The target was a small heat shock protein from Bordetella.

Target sequence: MRSRDFSSWIWGDALSLLEHAERLHRQLLRAGPADAPHWEPPVDVIETPAAVMVYVALPGVPADTLVVAFDPGGITVSGLRPMPCAANARIHRFEIPYGRFRRRIPLPLHALEPESSELVDGCLVLTLNKMREAP

Starting minibinder: SKKEEIKELLSKLSEKERKLVERLQKIIDFFSMGKEKLSQELVALKIFQKAKEGKEEGEKGLDEFEKKYKSTMLKPNIKFAKEFLRRVIKEIQ

Co-folded model of the target and the binder:
């Protein structure tokens, strides 16, 4: 895969942006038992000449509840953010979603090589290198 | 003991070979979320050694990788990790 194809994959057309906005909207309105409720963590995808970095905001998510599934077309991040309060707590503001989460991040993984994965500072940070040109 | 075994195996490798082992280890670490790095470095070294023995032994090395991780890694991730590992194995062979 060439670098141009990779950029087209990530930063695609307006359909990708509308699909993302529509997904977020459906997540906020979802209530049906047929589709288990889940929230979608925010994601940054940053490209450099040599690599792609993916940041997923997972505040308060324990590493042992985090599930990251990989396939050639992308990454699926899922797990459970526990409710962050004691039984006798008084809630004054409660804006960070809790419970089950799931986020699909399209990436052409078949054209990348894994470099590192870490859960750090409340973020899942994935680094993948662009494939070297074969002679 | 693992540290000593790793040091001995690494001492026998050229710089180019060490870089290939590093690539194998990074793939394993990536799908393991960085857990048990010494154990994973040893697995990478053993995959490298089997890959040098030939095509059939390289595939046996991937089967051993799968057996070791099947209780701690998702099945789809093992399958995909094996695809990445196989790319590096082809460069070794």
């Amino acid at each position: 895969m060439r670098s141009r194809d990779f950029s087209s994959w990530i930063w695609g057309d307006a359909l990708s942006l509308l699909e993302h906005a529509e997904r977020l909207h459906r997540q906020l309105l979802r209530a049906g038992p047929a589709d288990a409720p889940h929230w979608e963590p925010p994601v940054d995808v940053i490209e450099t000449p040599a690599a792609v970095m993916v940041y997923v905001a997972l505040p308060g998510v324990p590493a042992d509840t985090l599930v990251v599934a990989f396939d050639p077309g992308g990454i699926t991040v899922s797990g459970l953010r526990p409710m962050p309060c004691a039984a006798n707590a008084r809630i004054h503001r409660f804006e960070i979603p809790y419970g089950r989460f799931r986020r699909r991040i399209p990436l052409p993984l078949h054209a990348l090589e894994p470099e590192s994965s870490e859960l750090v500072d409340g973020c899942l940070v994935l680094t993948l290198n662009k494939m070297r040109e074969a002679p | 003991s693992k540290k000593e075994e790793i040091k001995e195996l690494l001492s026998k490798l050229s710089e180019k070979e060490r870089k290939l082992v590093e690539r194998l280890q990074k793939i394993i670490d990536f799908f393991s979320m960085g857990k048990e790095k010494l154990s994973q470095e040893l697995v990478a070294l053993k995959i490298f050694q089997k890959a040098k023995e030939g095509k059939e032994e390289g595939e046996k090395g991937l089967d051993e990788f799968e057996k070791k991780y099947k209780s701690t890694m998702l099945k789809p991730n093992i399958k995909f990790a094996k695809e990445f590992l196989r790319r590096v194995i082809k460069e070794i062979q």

All structures and effects on binding described here came from computational prediction, and none was measured in a laboratory.

## Mutant 1: M33Y+L74A+R87N

In the starting binder, which was the first parent, loop residue M33 lay against target S117 and L124, and loop residue L74 against target A69. R87, in helix 5, hydrogen-bonded to the target backbone at H110 and L112 and touched M131. With all three replaced, the mutant was a far poorer predicted binder. It could not be placed reliably on the target, so no single change could be blamed.

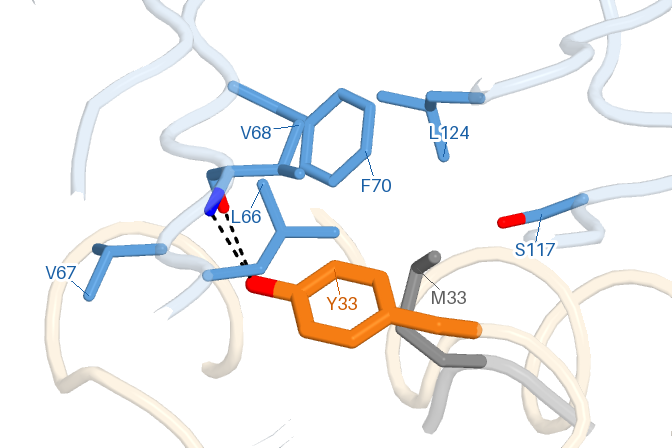
M33Y near target V68, S117 and L124, with the old side chain gray, the new one orange and target residues blue. Throughout, dashed lines are the polar contacts of just the one model drawn; only those that persist from model to model count as bonds in the text.

## Mutant 2: F84Y

This change added a hydroxyl to binder F84, whose ring reached from helix 5 to target E113 and P114. The calculation disfavored it. Y84 kept those contacts and hydrogen-bonded to the target backbone at L109 and L112, while binder L74 lost target A69. The new bonds may not have repaid the cost of stripping water from the hydroxyl.

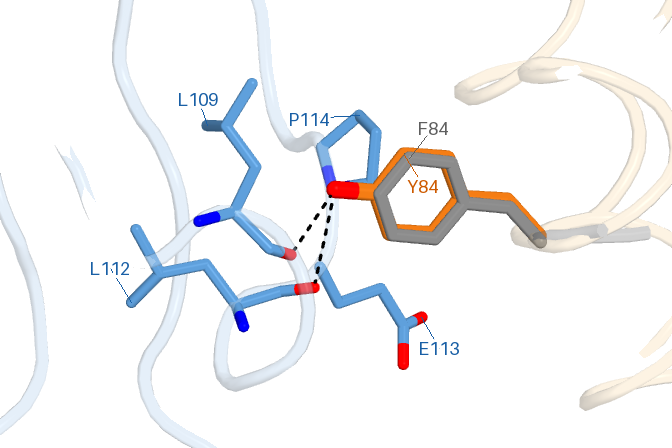
F84Y beside target L109, L112, E113 and P114.

## Mutant 3: F31M+M33I+F80N

Binder F31, in helix 2, touched target F70 and P114, and M33 met target S117 and L124. F80, in helix 5, covered target F70, D71, P72 and L109. The combined changes were strongly disfavored by the calculation. No dependable complex emerged, though removing two aromatic rings plausibly left too little hydrophobic surface around target F70.

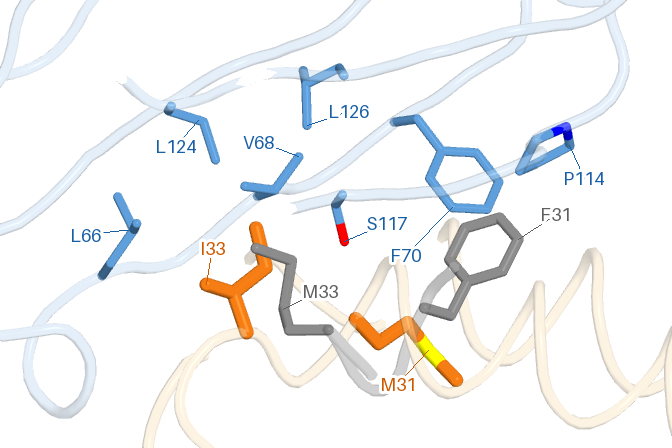
M33I and F31M near target F70, P114, S117 and L124.

## Mutant 4: R23P+I27G+F80Y

In binder helix 2, R23 formed a salt bridge with target E113 near the like-charged target R132, while I27 had no consistent partner. The third change added a hydroxyl to F80, beside target P72 and L109. A much poorer predicted binder resulted, with an uncertain placement. Proline and glycine both tend to destabilize helices, but their effects could not be separated from the tyrosine's.

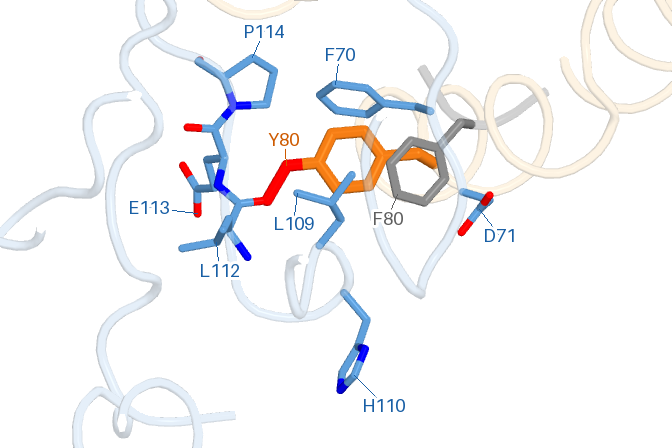
F80Y among target F70, D71, L109 and P114.

## Mutant 5: F80I

Binder F80, which rested on target F70, D71, P72 and L109, gave way to a smaller, branched side chain. This mutant was a better predicted binder and became the parent. I80 retained target D71, P72 and L109 but no longer reached F70. A compact hydrophobic group perhaps fitted between these target loops more easily than a rigid ring.

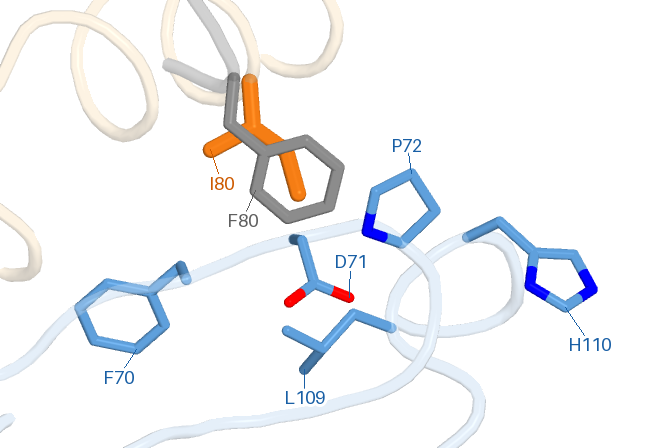
F80I beside target F70, D71, P72 and L109.

## Mutant 6: R87E

On the F80I parent, this change reversed the charge of R87, which bonded to the target backbone at H110 and L112. The calculation disfavored it heavily. E87 made no lasting contact with the target. The likely reason was that arginine can donate hydrogen bonds to backbone carbonyls, whereas a charged glutamate cannot.

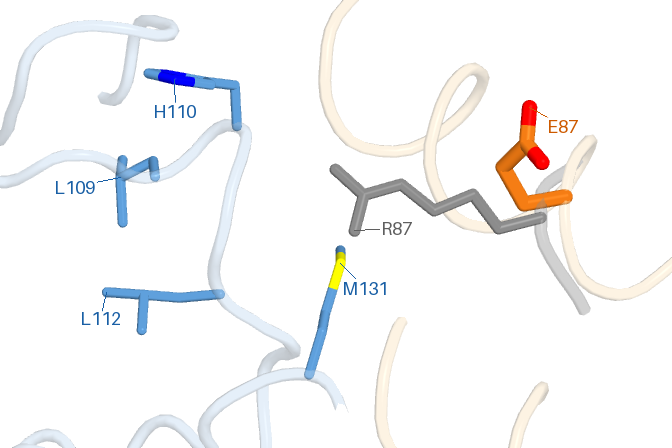
R87E near target H110, L112 and M131.

## Mutant 7: N77S

Binder N77, in helix 5, hydrogen-bonded to the target backbone at V68 and F70 and also nestled against F70. Serine here made a far poorer predicted binder. S77 bonded to the same residues, but the packing against target F70 disappeared, and binder I80 lost target L109. Asparagine's reach and shape therefore seemed to matter along with its hydrogen bonds.

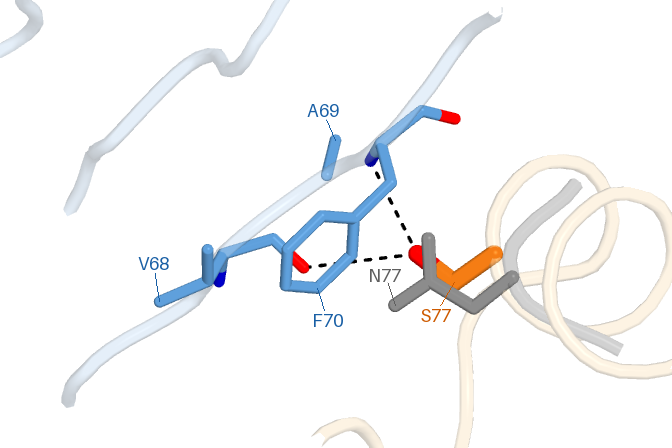
N77S alongside target V68, A69 and F70.

## Mutant 8: F30W+F84W+R87Y

Binder F30, in helix 2, sat among target F70, P114, S116, S117, L126 and L128, with its backbone bonded to S117. F84 now touched target L109 and P114, and R87 held the target backbone at H110 and L112. The mutant was strongly disfavored by the calculation.

W30 kept its neighbors, and each new side chain bonded to the target backbone: W30 at S116, W84 at L109 and L112, and Y87 at R132. However, the arginine's bonds were gone, binder F31 lost target P114, and I80 traded target P72 for F70. The bulkier rings may have shifted the fit.

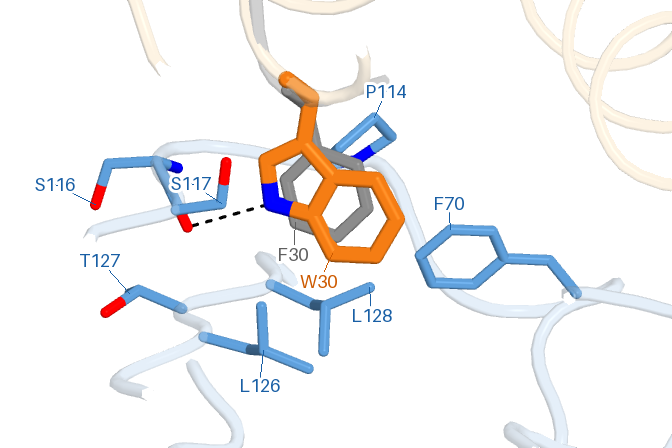
F30W among target F70, P114, S116, S117, L126 and L128.

## Mutant 9: F30Y+I80W+R87Y

These changes enlarged binder F30, in the pocket by target L126 and L128, and I80, beside target D71, P72 and L109. They also replaced R87, the partner of target H110 and L112. The result was a far poorer predicted binder. Crowding and the missing arginine were possible causes, but the modelled complex was too uncertain to tell.

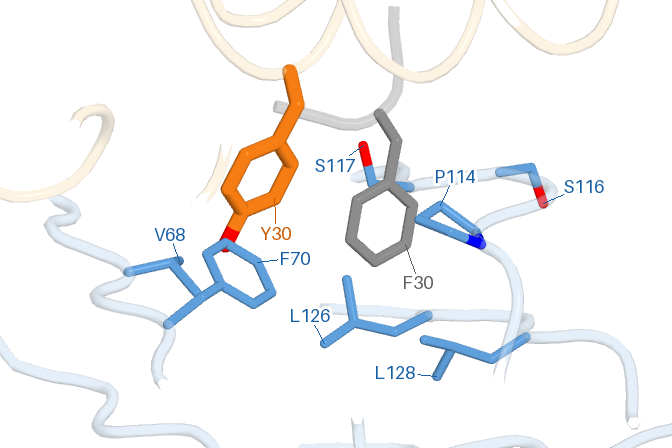
F30Y, overlaid on the earlier design's pose, near target F70, P114, L126 and L128.

## Mutant 10: R23F+K26F+D29F

Phenylalanine replaced three charged residues of binder helix 2. R23 and K26 had formed salt bridges with target E113 and E115, respectively, while D29 only grazed target S117. The calculation strongly disfavored the mutant and settled on no clear binding arrangement. Nonpolar rings were probably ill suited to this acidic patch.

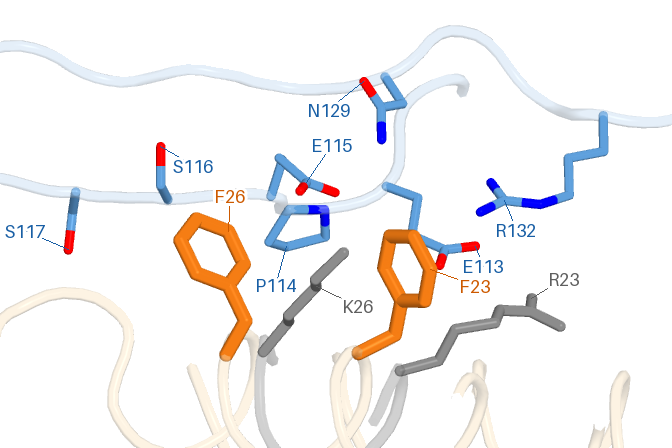
R23F and K26F, overlaid on the earlier design's pose, near target E113, E115 and R132.

## Mutant 11: F30E+F31K+R87M

Binder F30 and F31 both contacted target F70 and P114, while R87 bonded to target H110 and L112. With charges replacing the rings and methionine replacing arginine, the mutant was a much poorer predicted binder. Its contacts could not be assigned, but burying charges against a hydrophobic surface was likely costly, and methionine offered no side-chain hydrogen-bond donor.

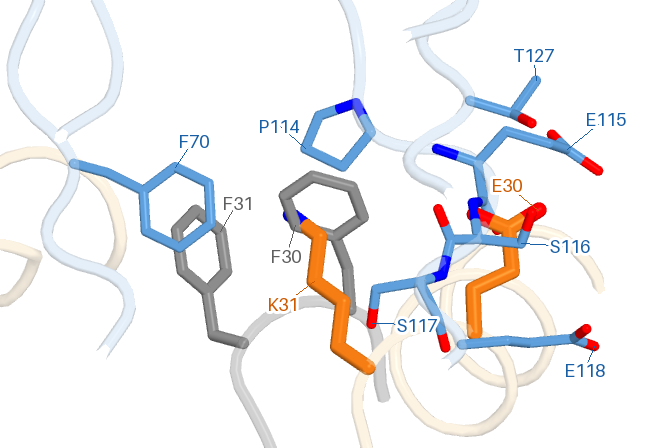
F30E and F31K, overlaid on the earlier design's pose, near target F70, P114 and S117.

## Mutant 12: F30I+F31W+R87L

The binder's pair against target F70 and P114 stayed hydrophobic, with F30 shrinking and F31 growing. Leucine replaced R87, which had bonded to target H110 and L112. This combination was heavily disfavored by the calculation and yielded no trustworthy complex. Side-chain shape may have mattered, although losing the arginine could have accounted for the outcome.

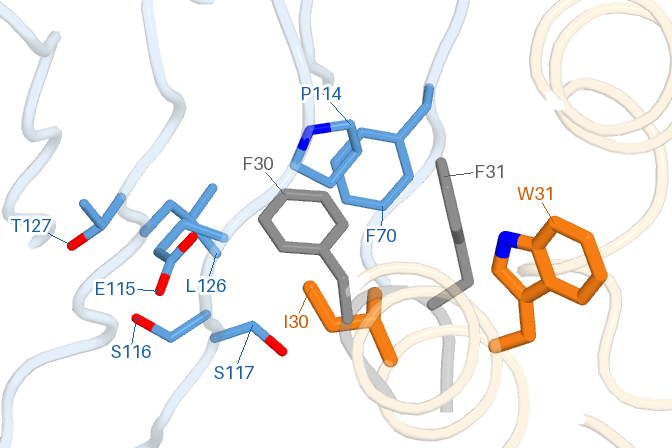
F30I and F31W, overlaid on the earlier design's pose, near target F70, P114 and L126.

## Mutant 13: F30Y+F31Y+F84M

Binder F30, F31 and F84 all touched target P114. The first two gained hydroxyls and the third became a flexible methionine, giving a far poorer predicted binder. Its position on the target was unresolved. Since R87 was retained, the outcome suggested that the phenylalanine cluster mattered in its own right.

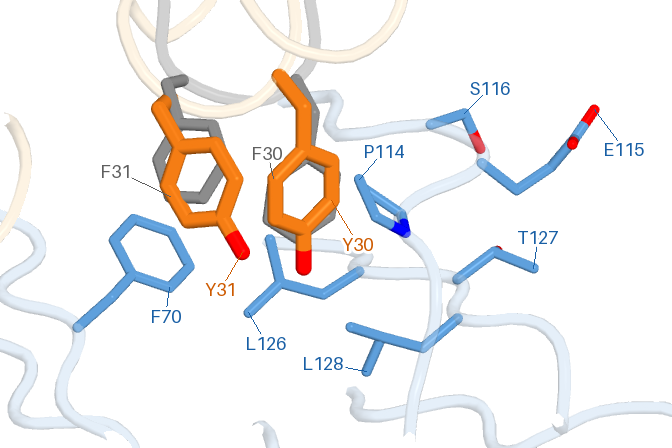
F30Y and F31Y near target F70, P114, L126 and L128.

## Mutant 14: M73L+K75E+P76E

Binder M73, in a loop, and K75, in helix 5, had no persistent target contacts, and neighboring P76 merely brushed target F70. The calculation favored the three changes together, and the mutant became the parent. E76 lay against target A69, while L73 and E75 found no steady partner. Binder I80 regained target F70, and F31 lost target P114. The start of helix 5 may have seated better, but no change could be credited individually.

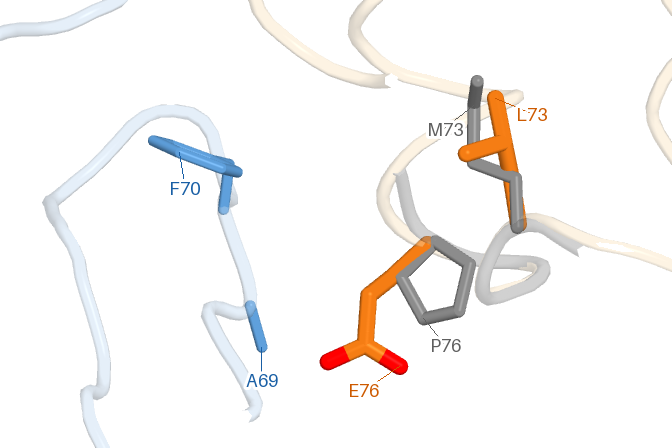
P76E and M73L shown with target A69 and F70.

## Mutant 15: Q49L

Q49, in helix 3 of the new parent, made no regular contact with the target. Leucine there was neither favored nor disfavored by the calculation, and the parent was kept. L49 also stayed clear of the target, which probably explained the indifference.

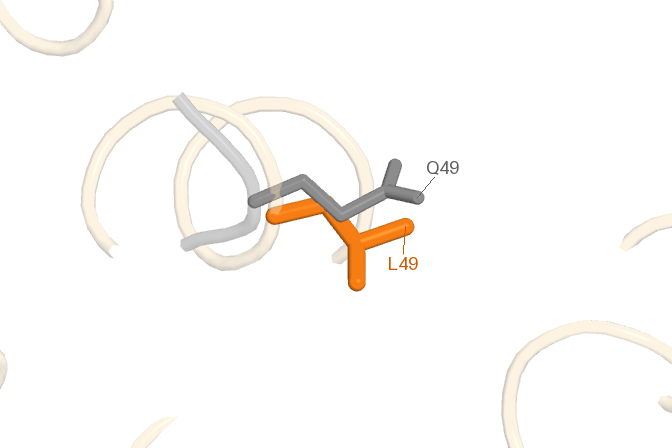
Q49L, with no target residue close enough to be drawn.

## Mutant 16: F30M+N77Q+R87Q

Binder F30 filled its pocket, N77 bonded to the target backbone at V68 and F70, and R87 did so at H110 and L112 while touching M131. Replacing them produced a far poorer predicted binder.

M30 kept only target F70, P114 and S116. Q77 touched target A69 and F70 and bonded to F70 but not V68, and Q87 just skimmed target H110 and M131. Binder M33 exchanged target S117 and E118 for V68, and L74 lost target A69. These fairly conservative changes apparently loosened several anchors at once.

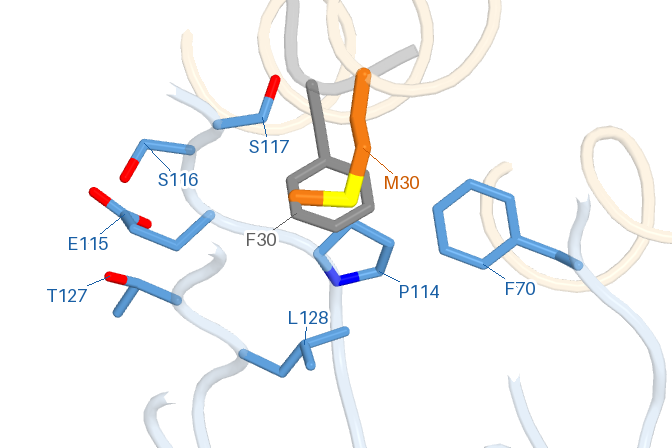
F30M near target F70, P114, S116, S117 and L128.

## The resulting design

The best design was mutant 14, which carried F80I and M73L+K75E+P76E. It was a far better predicted binder than the starting design, and its interface was modelled with confidence.

Final sequence: SKKEEIKELLSKLSEKERKLVERLQKIIDFFSMGKEKLSQELVALKIFQKAKEGKEEGEKGLDEFEKKYKSTLLEENIKIAKEFLRRVIKEIQ

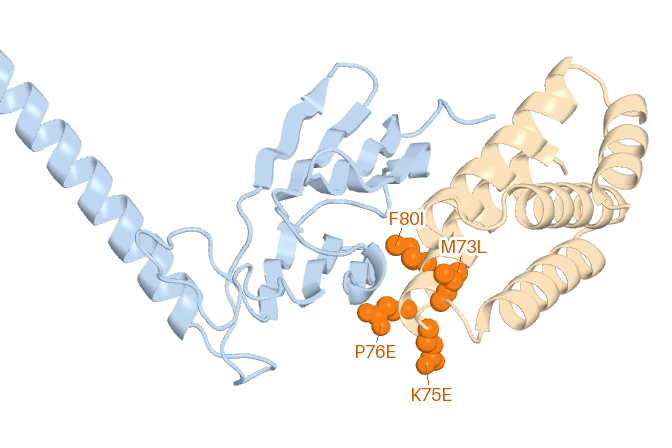
The final complex, with the target pale blue, the binder pale orange and side chains that differ from the start as orange spheres.

## What the predictions favored

The predictions favored a hydrophobic center flanked by polar anchors. Binder F30 occupied the pocket lined by target F70, P114, L126 and L128, supported by F31 against target F70 and F84 against target L109 and P114. At binder position 80, isoleucine was preferred to phenylalanine. M33 and L74 added nonpolar contacts at target L124 and A69, and I27 met target P114.

The polar anchors recognized the target's backbone: asparagine at binder position 77 for V68 and F70, and arginine at position 87 for H110 and L112. Positive side chains at binder positions 23 and 26 matched target E113 and E115, although neither was tested alone. Binder E76, beside target A69, was favored as part of a group with L73 and E75.

Single changes argued against glutamate at binder position 87, serine at 77 and tyrosine at 84. Combined changes argued, less specifically, against resizing or adding polarity to the phenylalanine cluster, and against helix-breaking residues in helix 2. Extra hydrogen bonds did not by themselves improve predicted binding, which appeared to depend on how well the surrounding side chains still fitted.